Minibinder recognition of a fungal LysM domain-containing protein

The target is a LysM domain-containing protein from the Auriculariales, an order of fungi. The site considered here centres on a helix and its neighbouring loops near the C-terminal end of the sequence shown, which may be only part of the full protein.

Target sequence: MSLSLLTLALALYGTGAAAMPTSLTKRQDDQACIDSIPPGPDQDTVNKIYLKAIDMGASLVVMQATLETCMQETRCNNISCGDQDSVGAFQQRPSMGWGTVEQIMDVSYSAGKFIEQAIPLAASNPGLSADGIAQGVQRAEAGNLYAKHFDTANQLIQQAADATGVPFGSVSPSGGGGGGSPPPPPPPPPSGGGASGGCSNTYTPVPGDYCWLIANNHGISVEQFLANNPSVDAGCSNLQVGVAYCI

The binder is a minibinder of 69 residues with three helices, and its starting sequence is: QIVTKEEMLEFLERKKAEIKKEGVTSKNFPSFAEKILKEFKKELGLSSKHEVPYEVFNYFYTALYRLLQ

A model of the two together, with the target as the first chain:
Amino acid sequence: MSLSLLTLALALYGTGAAAMPTSLTKRQDDQACIDSIPPGPDQDTVNKIYLKAIDMGASLVVMQATLETCMQETRCNNISCGDQDSVGAFQQRPSMGWGTVEQIMDVSYSAGKFIEQAIPLAASNPGLSADGIAQGVQRAEAGNLYAKHFDTANQLIQQAADATGVPFGSVSPSGGGGGGSPPPPPPPPPSGGGASGGCSNTYTPVPGDYCWLIANNHGISVEQFLANNPSVDAGCSNLQVGVAYCI
Amino acid sequence: QIVTKEEMLEFLERKKAEIKKEGVTSKNFPSFAEKILKEFKKELGLSSKHEVPYEVFNYFYTALYRLLQ
């Protein structure tokens, strides 16, 4: 019954001084790795993320959040370096329970770990933007870090469809062009089956819906719809098919 | 070609006076908006069936509605 005070003191006392040579070496190795990251996304990494998200039944907003996240973290490059023990395209930390280094360096695994958090988050928060989902999963302190990648995320979705030959929602491989009939809607997010925390009624958009149409069909103004759903921007540009909104 | 919000806003601003002359109501807004979207696509050399990004689609309808208020 005597964990010696010496053992406790060594554990607490040794954290700063003993880590300095290791921290310096890790920073030098990390800086070389970080400096080697290409300026643009790695297509193989993007394709693996895209296919994994489809396999897991991700909605469009979850797919966008996933690609916004890898763009912000690593420009969607599957790197073996990062702050503290972060590794991989999503900068996941083994010490925080994301997996082993080997697992996280498997893009399909690390994408899966992100998406398995993103899907229930989106389902529990039906008005949350792709940026809000990314922020919630990654637990970022600053808001809107991921939103600047929204246009790039949409481009990457099309590029992955082209490269893999696998369609996703309204996105078809380039062999079919950009024209044609609207694709089937994305799968709906899992419903919790419970009441929403601030809504008496909800509506889940389908392809062809837009804010005015939804508001008009439910007897409210566009402005009232936007006020009911603060996650939707003033231009309605981030409205998502398959995400429930307050009406 | 990727259609941008900036291209669409520039189009709406150029057509603003012509668009505001129309007697648009809540009953005919959807069909009017589809007509204007087709004209926008035609001006860009795109087919009427060309799918714009959903972000741009949403923004177009909201911007057009507000233009008519």

All structures and binding outcomes described here come from computation, and none has been measured.

In the starting complex, binder F29 and P30 on the second helix and Y65 on the third gather around target W212. Binder F57 and Y61 lie against target Y210. Binder E55, N58, Y59, T62 and R66 follow the target loop from A234 to S237, while binder Y54 forms a hydrogen bond to the backbone of target D209. Each design below is made from the best design so far and compared with it.

The first design carries two mutations, K to A at position 5 and P to V at position 30, and is predicted to impair binding severely. Beforehand, binder K5 on the first helix only grazes target S237, and P30 rests against target W212. The mutant cannot be placed reliably on the target, so its contacts are unknown. Replacing a compact proline ring with a branched valine may spoil the fit at the tryptophan, but the effects of the two mutations cannot be separated.

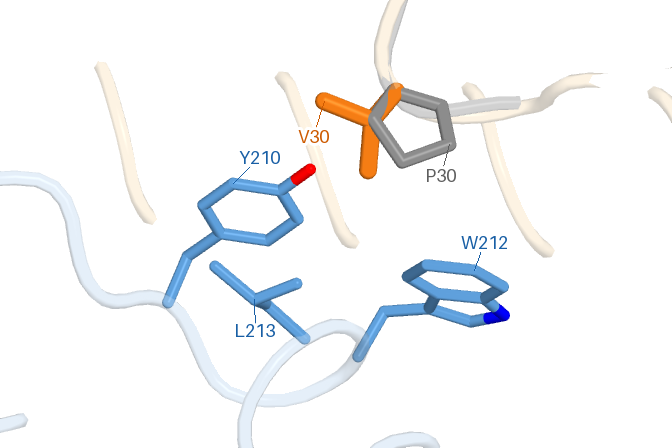
P to V at position 30, overlaid on the earlier pose, with the old side chain in gray, the new one in orange and target Y210, W212 and L213 in blue. These views use one predicted model apiece and draw its polar contacts as dashes; the discussion ignores those that don't recur across predictions.

Y to D at position 65, on the third helix, is predicted to be harmless, though it brings no clear gain. The tyrosine lies against target W212 and V222. In a shifted pose, the aspartate still touches W212 and forms a hydrogen bond to it, but loses V222 and comes close to the like charge of target E73's distant counterpart in the C-terminal region, E223. These gains and costs may roughly cancel. The starting design remains the best so far.

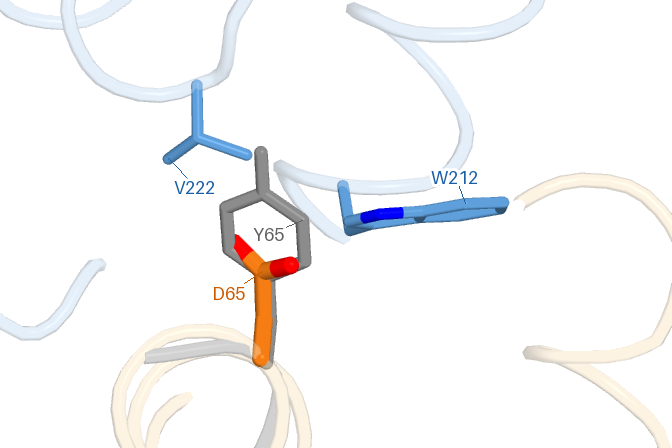
Y to D at position 65 beside target W212 and V222, with the old binder overlaid on the new pose.

S to A at position 26 is predicted to stabilize the complex. This residue on the second helix makes only glancing contact with target W212 and N216, before and after, although the pose shifts. The contacts do not explain the gain. Alanine favors a helix more than serine does, so it may steady the segment that carries binder F29 and P30. This becomes the best design so far, and A26 is carried forward.

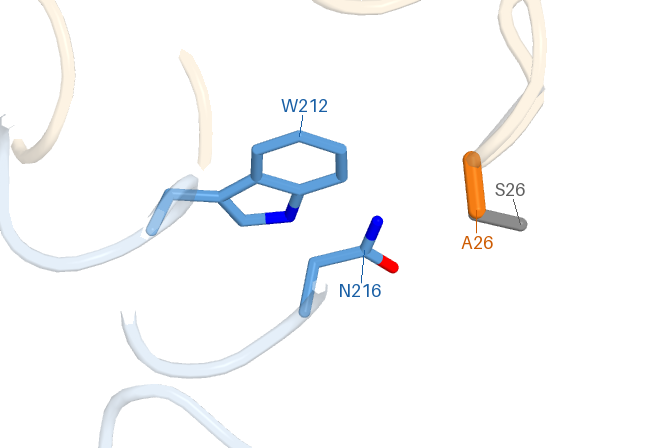
S to A at position 26, shown in the new pose with target W212 and N216.

Combining A to G at position 26 with Y to I at position 54 is predicted to be harmful. Binder A26 has little contact to lose, whereas Y54, on the third helix, touches target Q240 and V241, bonds to the backbone of target D209 and uses its own backbone to bond to target D35. No dependable pose emerges for the mutant. Glycine may loosen one helix and the branched isoleucine may sit poorly in the other, and either could account for the loss.

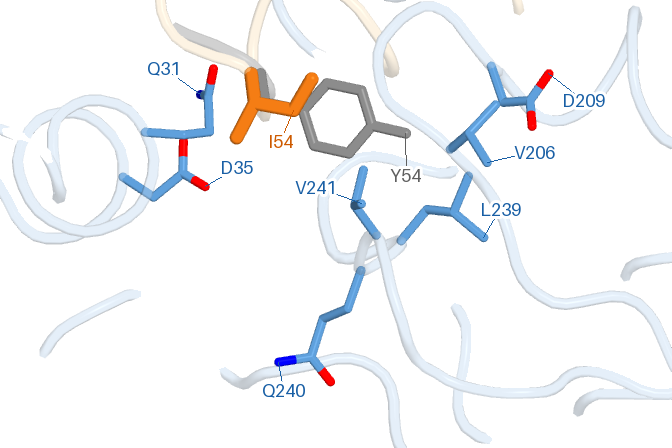
Y to I at position 54, overlaid on the earlier pose among target residues that include D35, D209, Q240 and V241.

E to K at position 55 is predicted to destabilize the complex. The glutamate, on the third helix, lies against target S237, and the lysine design has no well-defined placement. The mutation reverses the charge and lengthens the side chain, but a contact with a neutral serine does not reveal why lysine is disfavored.

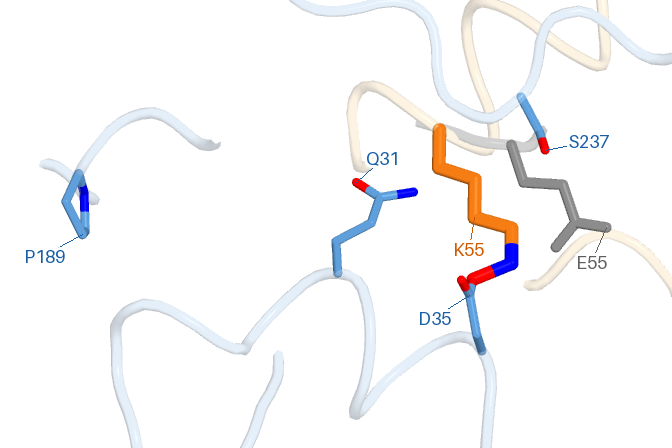
E to K at position 55, with target Q31, D35, P189 and S237.

A design with F to Y at position 29 is predicted to impair binding. Both rings make contact with target W212, but the pose shifts with tyrosine. The only chemical difference is a hydroxyl at the tip of the ring, which suggests that the added length or polarity is hard to accommodate here.

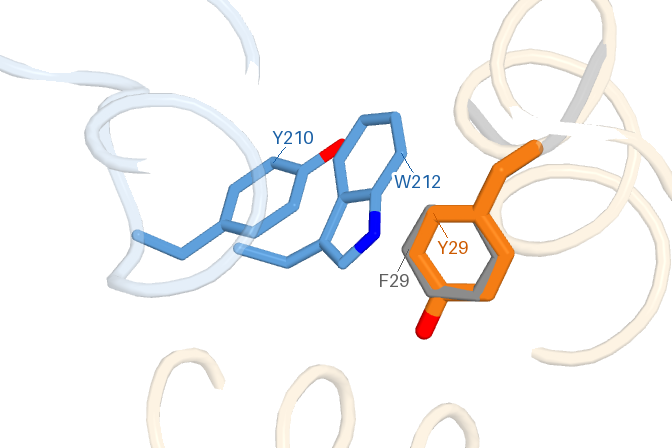
F to Y at position 29, shown in the new pose with target Y210 and W212.

F to M at position 29 is predicted to be very harmful. The phenylalanine ring that meets target W212 is gone, and the binder can no longer be positioned with confidence. Methionine is hydrophobic too, but it is flexible and has no flat face to offer a tryptophan. Hydrophobicity alone therefore seems insufficient at this position.

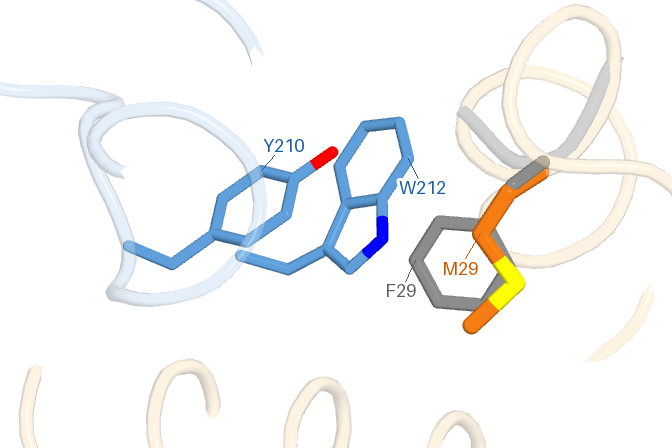
F to M at position 29, overlaid on the earlier pose beside target Y210 and W212.

Together, K to W at position 49 and Y to I at position 61 are predicted to destabilize the complex. Binder K49 lies in a loop with no lasting target contact, while Y61 on the third helix leans on target Y210. The mutant's pose is too uncertain to interpret. Loss of the contact between the two aromatic rings is a plausible cause, although a bulky tryptophan in the loop could also contribute.

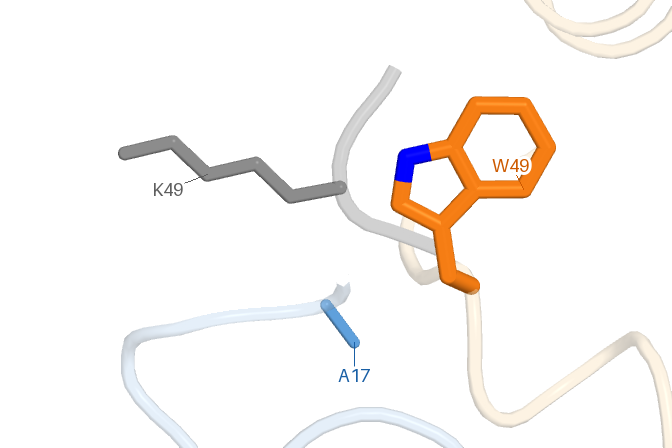
K to W at position 49, overlaid on the earlier pose with target A17.

T to W at position 4, in the binder's N-terminal loop, is predicted to be harmful. The threonine touches target R75, whereas the tryptophan finds no consistent partner. The pose also shifts, and binder Y54 loses its contact with target Q240. The large ring probably cannot occupy the space that suits threonine, so its extra surface adds nothing to the interface.

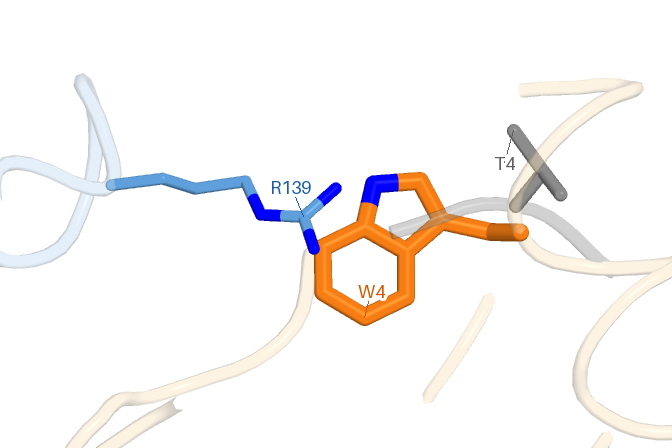
T to W at position 4, shown in the new pose with target R139.

F to V at position 29 is predicted to destabilize the complex greatly. With valine in place of the ring that contacts target W212, no reliable pose is found. Valine is short and is also a poorer helix former. Taken with tyrosine and methionine, it suggests a need for a nonpolar aromatic side chain, since adding a hydroxyl costs less than removing the ring. The best design so far still differs from the start only by A26.

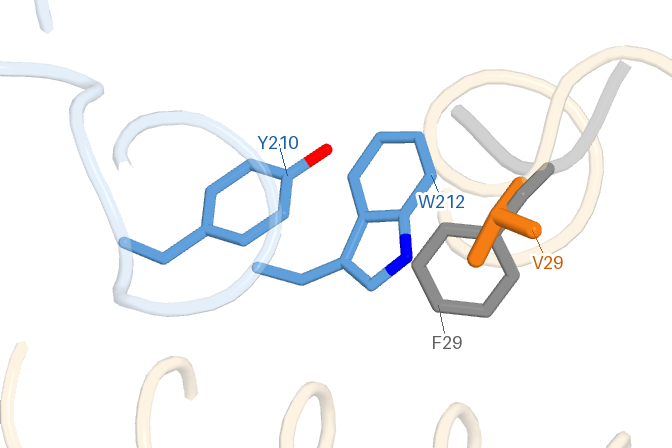
F to V at position 29, overlaid on the earlier pose next to target Y210 and W212.

Y to S at position 54 is predicted to improve binding. The tyrosine's contacts with target D35, D209, Q240 and V241 give way to a light touch on target S237. As the pose shifts, binder K5 gains a hydrogen bond to target S237 and binder N58 gains one to that residue's backbone. Meanwhile N58 loses contact with target L239, and binder T62 with target C236. The smaller side chain may let the binder settle into better hydrogen bonding along this loop, so a residue with extensive contacts need not be the best occupant of its position. S54 joins A26 in the best design so far.

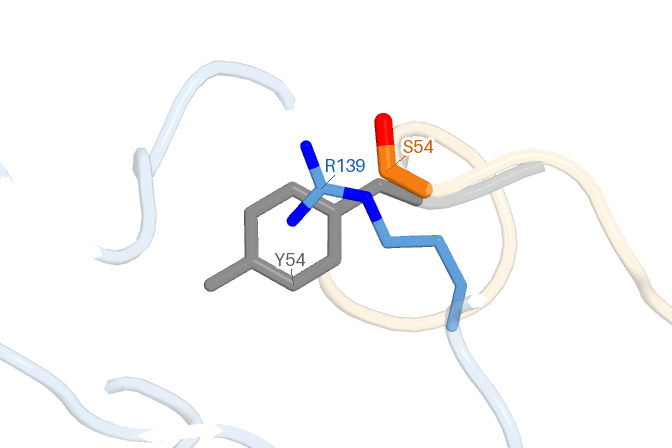
Y to S at position 54, shown in the new pose with target R139.

S to D at position 54 is predicted to impair binding sharply. The serine only brushes target S237, and the aspartate design yields no trustworthy pose. Tyrosine at this position reaches target D35 and D209, so the surroundings include acidic groups. Repulsion from these is a reasonable inference for why a small charged residue fares so much worse than a small neutral one.

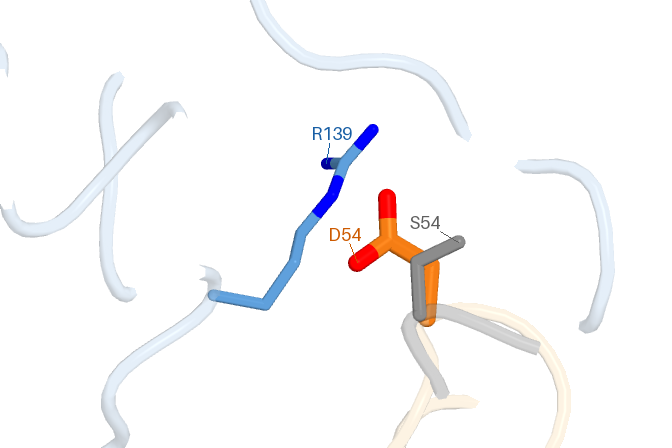
S to D at position 54, overlaid on the earlier pose with target R139.

Pairing E to D at position 7 with E to H at position 55 is predicted to be very helpful. On the first helix, E7 has no persistent target contact, but D7 forms a hydrogen bond to target Q72 and a salt bridge with target K148. The shorter side chain appears to hold the same charge in a more useful place. H55 touches target S237, as the glutamate does.

Elsewhere, the backbone of binder Q1 gains a hydrogen bond to target Q91, binder I2 meets target I34, and binder T4 is again in contact with target R75. Binder T62 gives up its hydrogen bond to the backbone of target G235. The new contacts cluster at the binder's N-terminus, but neither mutation is tested alone, so the credit belongs to the pair. Both are carried forward in the best design so far.

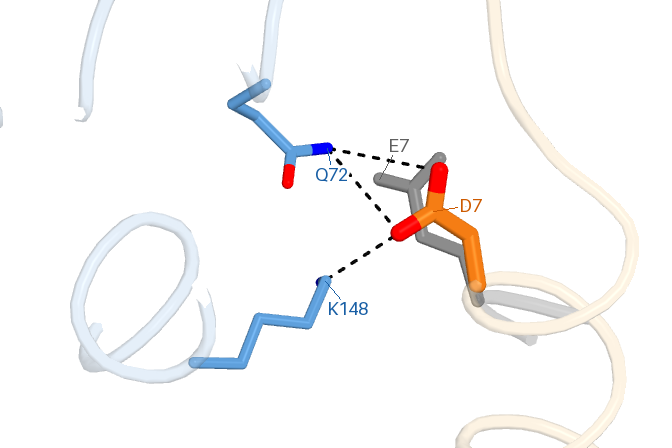
E to D at position 7, shown in the new pose with target Q72 and K148.

T to N at position 62, on the third helix, is predicted to destabilize the complex markedly. Both residues lie against target G235 and C236, and the asparagine adds a hydrogen bond to the backbone of target A234. Binder Q1, F29 and H50 gain interactions with target Q72, Y210 and D83 respectively, while binder T4 loses target R75. These contacts do not account for so large a loss, and they show that added hydrogen bonds are no guarantee of better predicted binding.

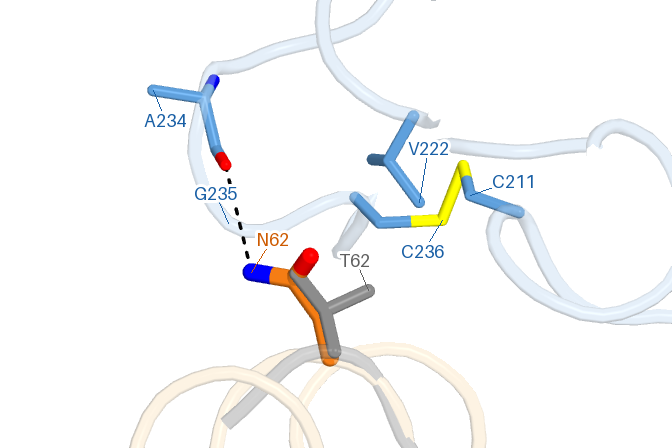
T to N at position 62, among target residues that include A234, G235 and C236.

Q to H at position 1 is predicted to be highly harmful. The glutamine lies against target E73, forms a hydrogen bond to target Q72 and bonds through its backbone to target E73 and Q91. Histidine keeps no stable contact. The hydrogen bond from binder D7 to target Q72 also disappears, as do the salt bridge from binder E10 to target K148 and the contact of binder S47 with target Q84. The flexible amide seems to secure a wider polar network that the histidine ring cannot support.

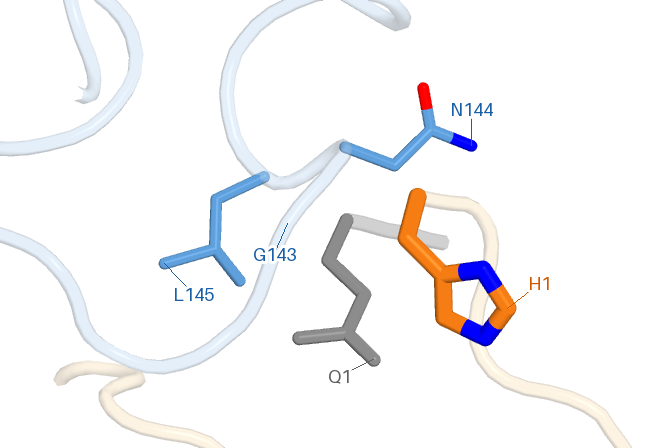
Q to H at position 1, shown in the new pose with target G143, N144 and L145.

The best design overall carries E to D at position 7, S to A at position 26, Y to S at position 54 and E to H at position 55. It is predicted to bind far better than the starting design, and its interface is modelled with confidence.

Final sequence: QIVTKEDMLEFLERKKAEIKKEGVTAKNFPSFAEKILKEFKKELGLSSKHEVPSHVFNYFYTALYRLLQ

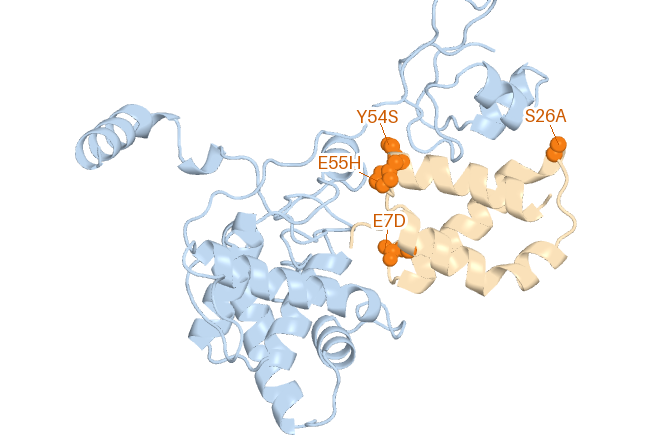
The whole final complex, with the target in pale blue, the binder in pale orange and the side chains that differ from the start as orange spheres.

The predictions favor a binder that covers the target's W212 and Y210 with closely fitting, largely nonpolar surfaces. In the final model, binder A26, F29, P30 and Y65 surround W212, while F57 and Y61 meet Y210. Position 29 prefers phenylalanine to tyrosine and, by a wider margin, to methionine or valine. Position 26 prefers alanine to serine, whereas position 65 tolerates aspartate in the starting design.

Along the target loop from A234 to L239, the favored design makes hydrogen bonds through binder K5, N58 and R66. Position 54 does best with a small neutral serine, which bonds to target D35 in the final model, and position 62 with threonine. Histidine is accepted at position 55 alongside D7. The predictions argue against aspartate at 54, lysine at 55 and asparagine at 62.

The predictions also favor a polar attachment at the binder's N-terminal end. Glutamine at position 1 engages target Q72, E73 and Q91, the acidic D7 and E10 face target K148, and I2 adds a hydrophobic contact with target I34, I37 and I79. Histidine at position 1 and a bulky tryptophan in place of threonine at position 4 are both predicted to weaken binding and are best avoided.